A tyrosine on a strand of SixA, a phosphohistidine phosphatase from Alphaproteobacteria, offers a binder both a ring to lean on and a backbone to pair with. The starting nanobody uses both through its CDR3, while its framework rests against a nearby helix. Every structure and every shift in binding here comes from computation, not from measurement.

Target sequence: MSLHLLLIRHAKSDWSDPRLPDHERPLNPRGRRDAPRMGAWIAAQGYAPQEVLCSDALRTRQTLALMLPLWAPPPEVSYHRALYHATPEAMLAVLEGASASRVALIGHNPGIGQLMARLARQAPAHPRWGDVPTCAVAALSFDAPDWFAIREGTGRLEAFAVPADLA

Starting nanobody: QVQLVESGGGLVQAGGSLRLSCAASGSNLRINLIGWYRQAPGKQRELVAAIYSSGVTIYGDFVKGRFTISRGNAKNTVYLQMNSLSVEDTAVYYCAALIEIRPGVSRLYWGQGTQVTVSS

This is the structural model for those sequences.
């Protein structure tokens, strides 16, 4: 059985109002431009997910809101407090509950970048892999019967792209 | 079983007004956010308006004060008052609701959509 995972770091956020709680910090104008570009790229590659597991922070919700219209048919979407600034272990625990074979997880650094590195069989040659900028996308595939059965270091990295890659 | 039911769509002349409604069916729903997206032929689906359980509202940039979202007496119903309609507003309008299904977990639900057609 082939399982397909997108790991997505939220788009660029706005730091201009220091009084906002971190959880409520919105995307900035660059983030609002980058998210639909990366969402369109995801669809063009045939990676559109059937199910999305998204952190409940405003910036991750806004990233998804800008990508979601670009994906057809519309995926099942759930928002998880447990994904807010989650460790790789917490992300895997949420992923284990997924039911579709094409799943996207939208989260935060450093956890999302750490999870990319832990799941991938090999690091790609991409210069931003170790850095994992805002709105970066990793597409991984696994030969496993369900999400509980995936193993670290076994994910085939189908693609890793960042907004700067798209001209 | 959560169902979102839209109504109030139809044909209207440019410059006219239309009122959409959306009702979420189900008992004891904890709705965090409910509102409207639209999709015109050949275009991307886009946010029109939404209202949080707190009463805070958000609008798409294209709305420019022409549309108003409001809650009905029951928390599970919202209305979209659409004024000064133009041909660019022609689209299928979808109700969407973010509903808490258990502590810390919310799910997004969609209605079937209602057609709004603005004639010149």
């Amino acid at each position: 059985m082939s399982l397909h995972l997108l790991l997505i770091r939220h788009a660029k956020s706005d730091w201009s109002d220091p009084r906002l709680p971190d959880h409520e910090r919105p995307l900035n104008p660059r983030g609002r431009r980058d998210a639909p570009r990366m969402g369109a790229w995801i669809a063009a590659q045939g990676y559109a997910p059937q199910e999305v597991l998204c952190s409940d922070a405003l910036r991750t919700r806004q990233t998804l809101a800008l990508m979601l219209p670009l994906w057809a048919p519309p995926p099942e979407v759930s928002y998880h407090r447990a994904l807010y600034h989650a460790t790789p272990e917490a992300m895997l625990a949420v992923l284990e509950g997924a039911s579709a074979s094409r799943v996207a997880l939208i989260g935060h650094n450093p956890g999302i970048g750490q999870l990319m590195a832990r799941l991938a069989r090999q690091a790609p040659a991409h210069p931003r892999w170790g850095d994992v900028p805002t709105c970066a996308v990793a597409a991984l595939s696994f030969d496993a019967p369900d999400w509980f059965a995936i193993r670290e270091g076994t994910g085939r990295l189908e693609a890793f792209a960042v907004p700067a890659d798209l001209a | 079983q959560v169902q979102l039911v839209e109504s109030g769509g139809g044909l209207v002349q440019a410059g006219g007004s239309l009122r959409l409604s959306c009702a979420a069916s189900g008992s004891n729903l904890r709705i965090n956010l409910i509102g409207w997206y639209r999709q015109a032929p050949g275009k991307q689906r886009e946010l029109v308006a939404a209202i949080y359980s707190s009463g805070v509202t958000i609008y798409g940039d294209f709305v420019k004060g022409r549309f108003t979202i409001s809650r009905g007496n029951a928390k599970n119903t919202v209305y979209l008052q659409m004024n000064s309609l133009s041909v660019e507003d022609t689209a299928v309008y979808y109700c969407a609701a973010l509903i808490e299904i258990r502590p810390g977990v919310s799910r997004l639900y969609w209605g079937q959509g209602t057609q709004v057609t603005v004639s010149s």

Residues are numbered sequentially along each chain, not by an antibody scheme. Each change is made on the best design so far, called the working design.

The first design carries L108V in CDR3, where the leucine lies against target V77 and shares a backbone hydrogen bond with it. The computed result is a probable loss in affinity, so L108 stays. The variant has no reliably placed complex to inspect, though a short, β-branched valine may reach the target strand less well.

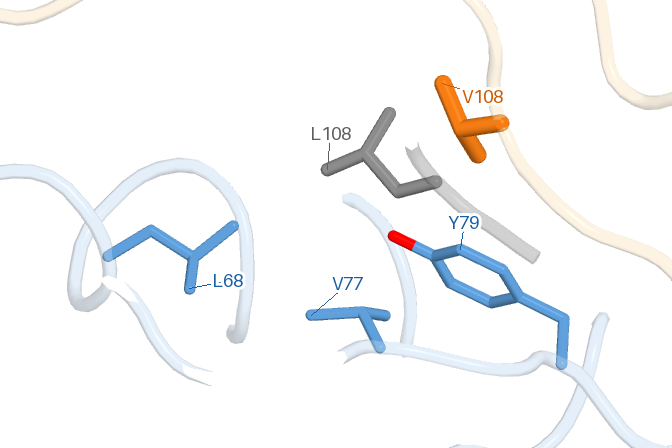
L108V near target L68, V77 and Y79, with the old side chain gray, the new one orange and target residues blue. In every panel, a dashed line is a polar contact in that particular model; only those that persist from model to model count as bonds in the text.

L98E replaces a CDR3 leucine that rests on target Y79. All told, the variant is predicted to bind far more strongly, and it becomes the working design. The glutamate keeps the Y79 contact and forms a salt bridge with target R61. Elsewhere, binder Y37 meets target P69 and hydrogen-bonds to the backbone of A65, while binder Y52 reaches target Q62. Pairing the charges probably helps seat the nanobody along the helix.

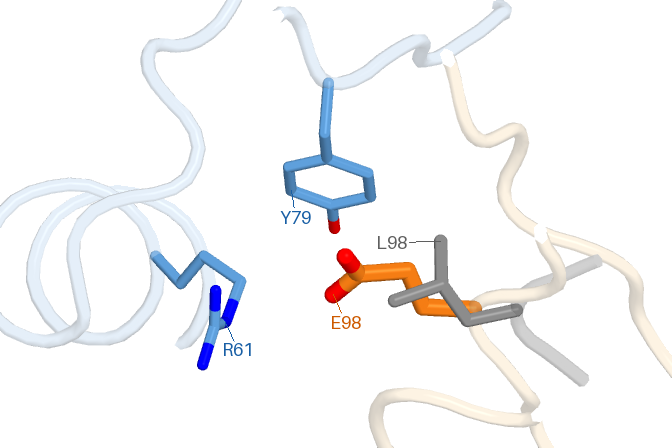
L98E beside target R61 and Y79.

G104S adds a side chain to a CDR3 glycine whose backbone bonds to that of target R81. It is likely on par with the working design in predicted binding, and is not kept. Serine preserves the bond and touches R81, apparently to little effect.

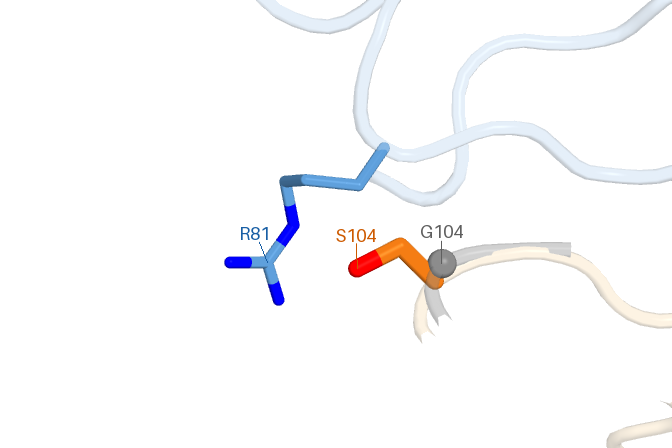
G104S next to target R81.

V105I enlarges the neighbouring valine, which sits against target H80. This variant is modelled to bind just like the working design, so V105 remains. Isoleucine meets the same histidine, and its extra carbon seems to find nothing new.

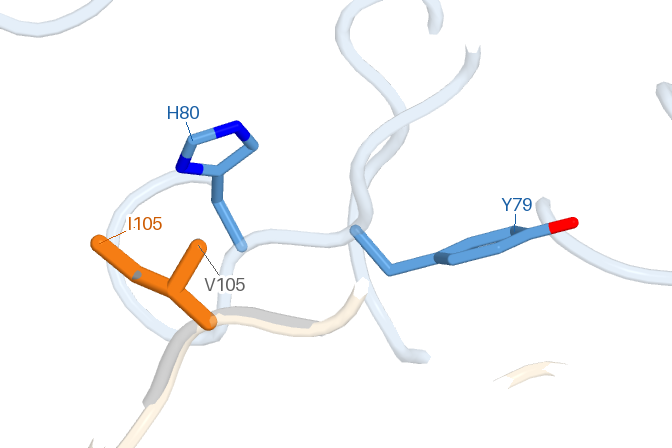
V105I with target Y79 and H80.

E98F puts an aromatic ring in place of the glutamate that pairs with target R61 and contacts Y79. The prediction places it far below the working design. No dependable binding geometry emerges. One plausible reading is that the change removes the arginine's charge partner while forcing a rigid ring into limited space.

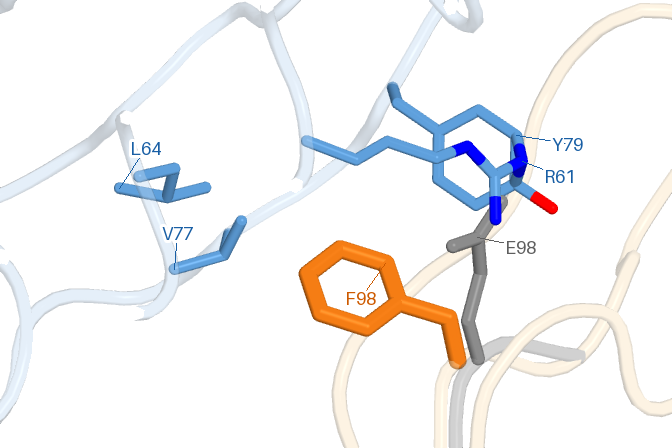
E98F among target R61, L64, V77 and Y79.

Y52R alters a CDR2 tyrosine lying across target L58, R61 and Q62. What it produces is weaker predicted binding, and it is dropped. The arginine only grazes target L58, binder Y37 loses its hold on target A65 and P69, and binder S106 no longer rests on target Y79. Losing the ring's broad surface probably loosens the fit, and a positive charge near R61 may add to the cost.

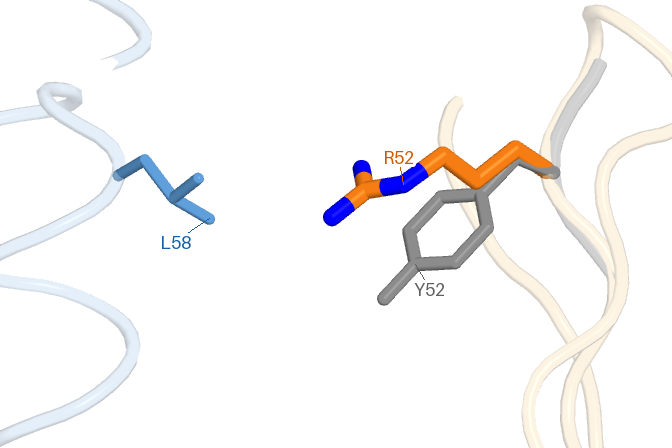
Y52R near target L58, with the old binder laid onto the new pose.

L33E changes a CDR1 leucine with no consistent target contact. The computed result is a large gain in affinity, and E33 joins E98 in the working design. The new glutamate merely brushes target R61 and A65, so direct contacts do not explain a gain of this size. Electrostatic attraction to R61, which needs no close packing, is a reasonable guess.

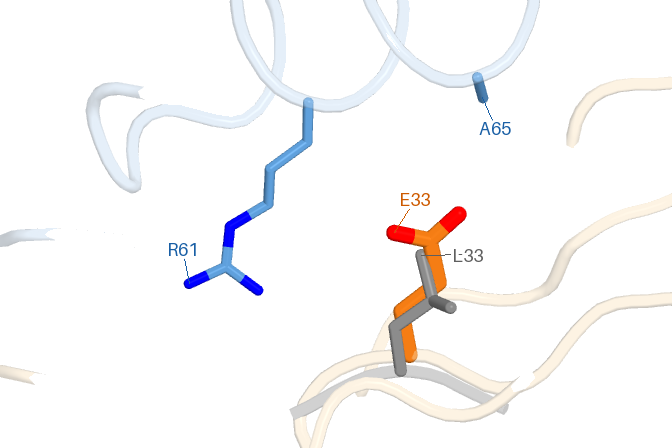
L33E beside target R61 and A65.

L108F returns to the leucine that touches target V77 through both side chain and backbone. Overall, this variant is expected to bind far more weakly, and leucine is retained. Phenylalanine keeps the backbone bond and spreads over target L68, V77 and Y79. The contacts do not account for the loss, but they show that touching more residues need not mean a better fit.

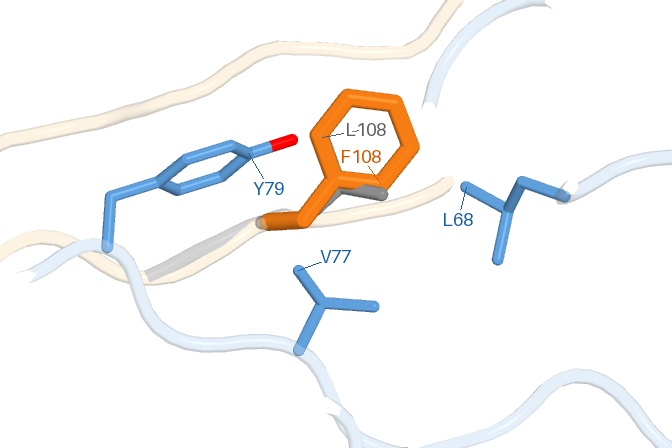
L108F against target L68, V77 and Y79.

S54T adds a methyl group to a CDR2 serine that skims target E24. In the model it is about as good a binder as the working design, so S54 stays. Threonine makes fuller contact with E24, perhaps too far toward the rim of the interface to matter.

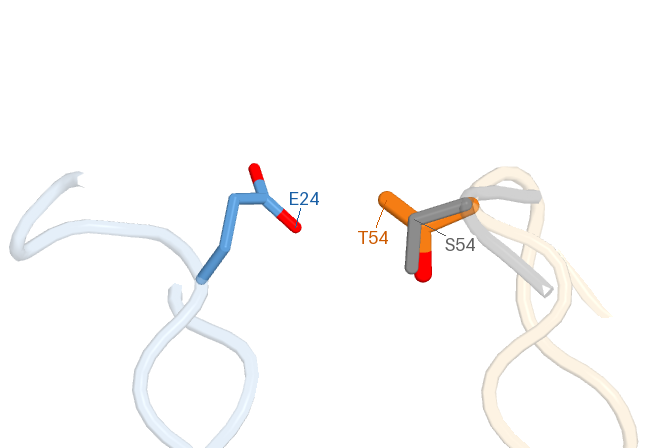
S54T next to target E24.

E98D shortens the acid that bridges to target R61 and leans on Y79. Predicted binding is much like that of the working design, which keeps E98. Aspartate holds both partners, and binder E33 now forms its own salt bridge with R61. The two acidic positions appear able to share the arginine.

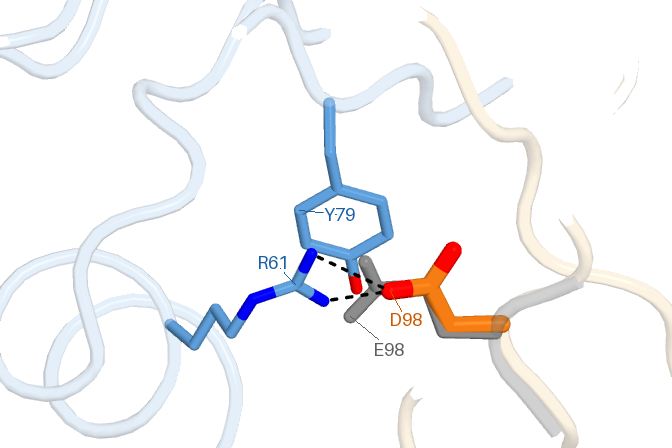
E98D with target R61 and Y79.

Y52D puts an acid in place of the tyrosine that now covers target L58 and R61. The calculation puts it far below the working design. Aspartate scarcely reaches target L58 and makes no salt bridge with R61. Since both charges fare poorly here, the likely need is for the tyrosine's packing surface.

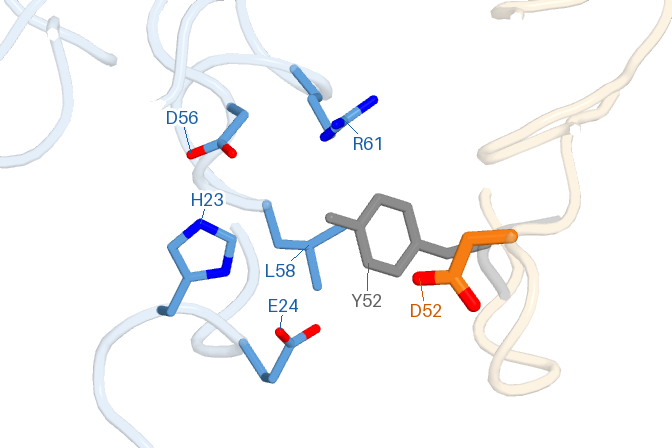
Y52D among target H23, E24, D56, L58 and R61.

I58F changes a CDR2 isoleucine nestled against target R32, Q62 and L66. The change yields tighter predicted binding and is carried forward. Phenylalanine touches the same residues, but target R32 gains a hydrogen bond to the backbone of binder Y59 and a salt bridge with binder D61. Binder L47 and V56 lose contact with target L66 and L58, respectively. The flat ring may hold R32 where those polar partners can reach it, outweighing the lost packing.

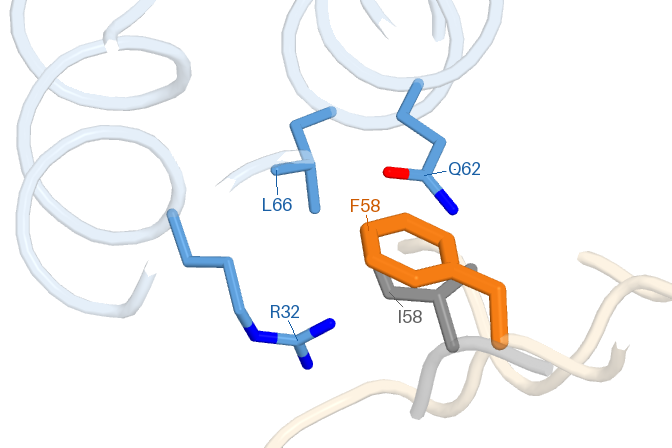
I58F against target R32, Q62 and L66.

G104Y places a large ring on the glycine that pairs with the backbone of target R81. The prediction suggests no real difference in affinity, and glycine stays. Tyrosine keeps the bond and lies against R81, while binder V105 lets go of target H80, possibly an even trade.

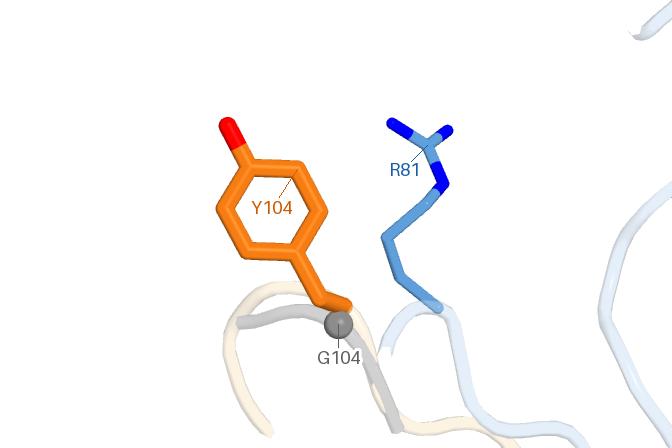
G104Y next to target R81.

E98I swaps the glutamate that contacts target R61 and Y79 for a branched hydrocarbon. On balance, the variant is predicted to bind no differently, and E98 is kept. Isoleucine retains Y79 but gives up the salt bridge. Binder Y52 gains packing and a hydrogen bond with target Q62, binder S106 settles on Y79, and binder L47 leaves target A65. The new contacts may compensate, and E33, absent when leucine and phenylalanine occupied this position, may now supply enough negative charge near R61.

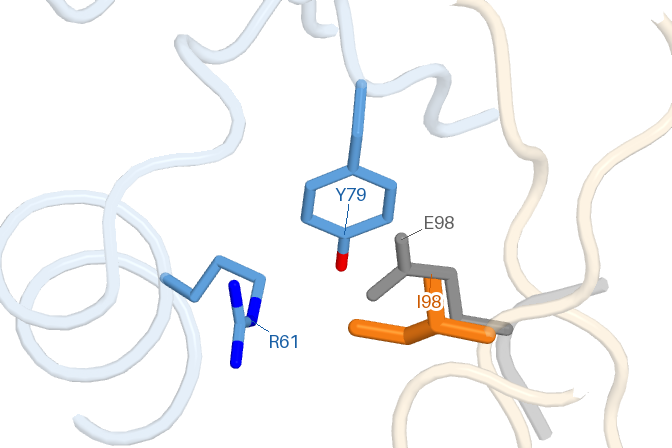
E98I beside target R61 and Y79.

L108Y replaces the leucine that lies on target V77 and bonds to its backbone. It is likely a match for the working design in computed binding, and is not adopted. Tyrosine keeps the bond and contacts target L68, V77 and Y79, just as phenylalanine does. The contacts therefore cannot explain why the two rings fare so differently, and either the hydroxyl or the intervening I58F change could be involved.

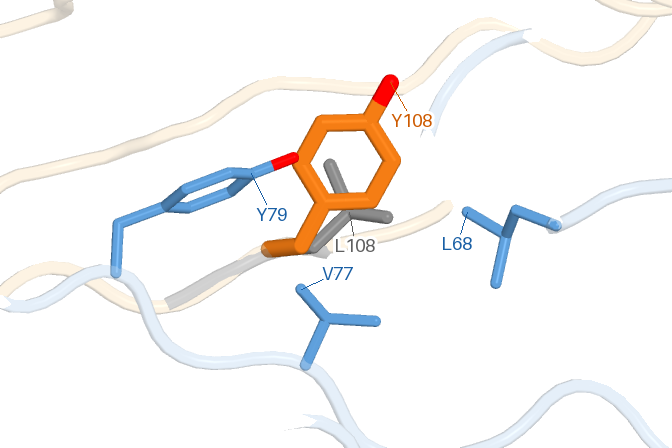
L108Y with target L68, V77 and Y79.

Y59F removes the hydroxyl from a CDR2 tyrosine whose backbone hydrogen-bonds to target R32. The variant is expected to hold the target about as tightly as the working design, so Y59 remains. The bond persists, as is reasonable for a contact that does not use the side chain.

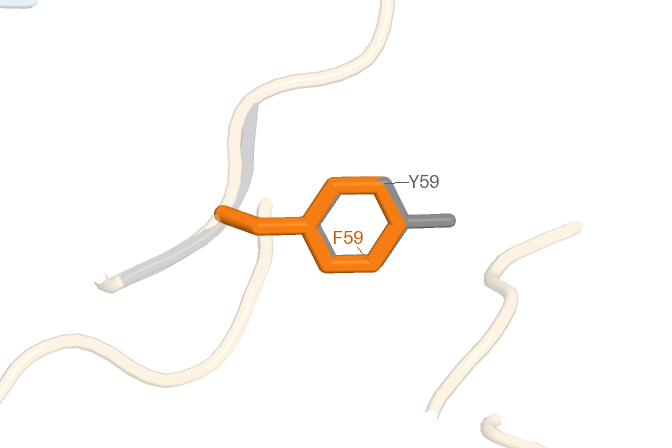
Y59F, with no target residue close enough to be drawn.

F58Y adds a hydroxyl to the ring lying against target R32, Q62 and L66. The prediction ranks it below the working design, and F58 stays. Tyrosine loses Q62, and target R32 loses its links to both the Y59 backbone and D61 of the binder. Accommodating the hydroxyl probably shifts the ring and upsets the arrangement around the arginine.

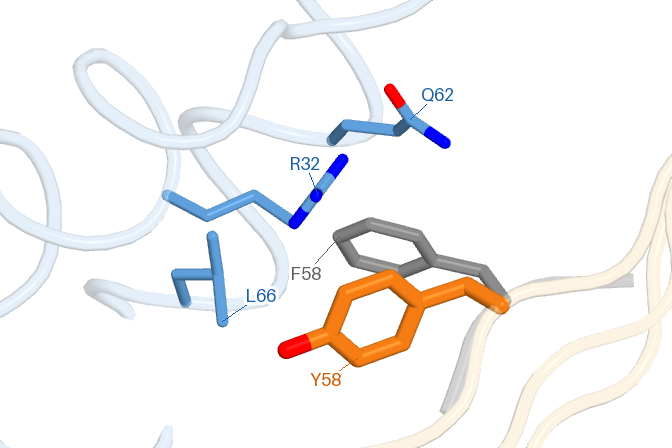
F58Y against target R32, Q62 and L66.

G104R puts a long, positive side chain on the glycine bonded to the backbone of target R81. What results is essentially unaltered predicted binding, and the change is not kept. The bond survives and the new arginine lies against R81 despite their like charges, while binder V105 loses target H80. As with serine and tyrosine, the backbone seems to be what counts here.

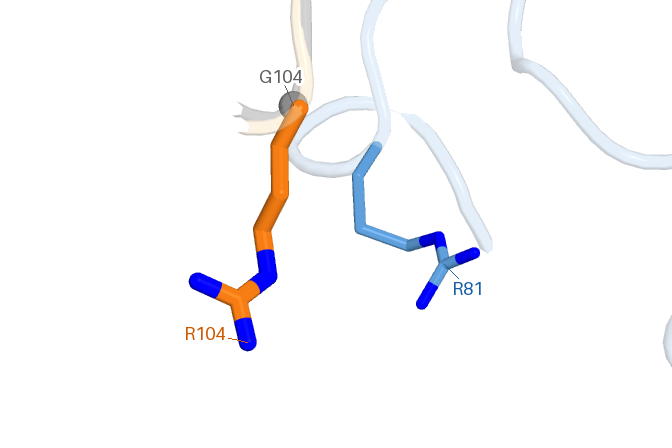
G104R next to target R81.

The best design overall is L33E+I58F+L98E, predicted to bind far better than the starting nanobody and modelled with a confident interface.

Final sequence: QVQLVESGGGLVQAGGSLRLSCAASGSNLRINEIGWYRQAPGKQRELVAAIYSSGVTFYGDFVKGRFTISRGNAKNTVYLQMNSLSVEDTAVYYCAAEIEIRPGVSRLYWGQGTQVTVSS

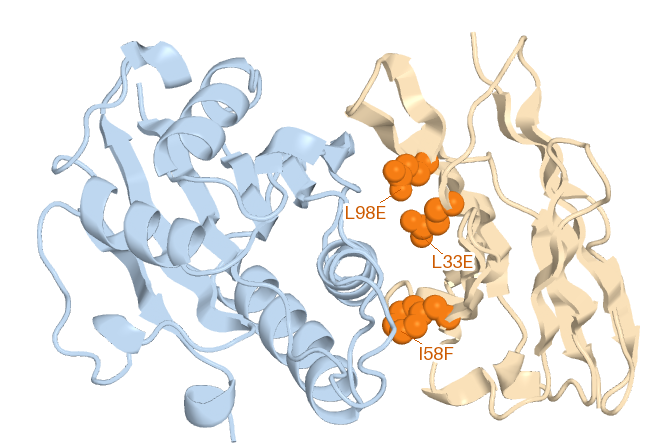
The whole final complex, with the target pale blue, the binder pale orange and the side chains that differ from the start as orange spheres.

The predictions favor a binder that answers two target arginines. Target R61 calls for nearby negative charge, supplied by binder E33 and E98. With E33 present, position 98 also accepts aspartate or isoleucine, both of which still touch target Y79. Target R32 is best served by phenylalanine at binder position 58, supported by the binder's Y59 backbone and D61. Binder Y52 provides an aromatic surface over target L58 and R61, and framework residues cover the helical stretch from target A65 to L70.

Along the target strand, binder positions 104, 106 and 108 pair by backbone with R81, Y79 and V77. Leucine suits 108 and tyrosine is tolerated, while extra bulk at binder positions 54, 104 or 105 brings no predicted benefit. In the binder, the predictions advise against arginine or aspartate at 52, tyrosine at 58, phenylalanine at 98, and valine or phenylalanine at 108.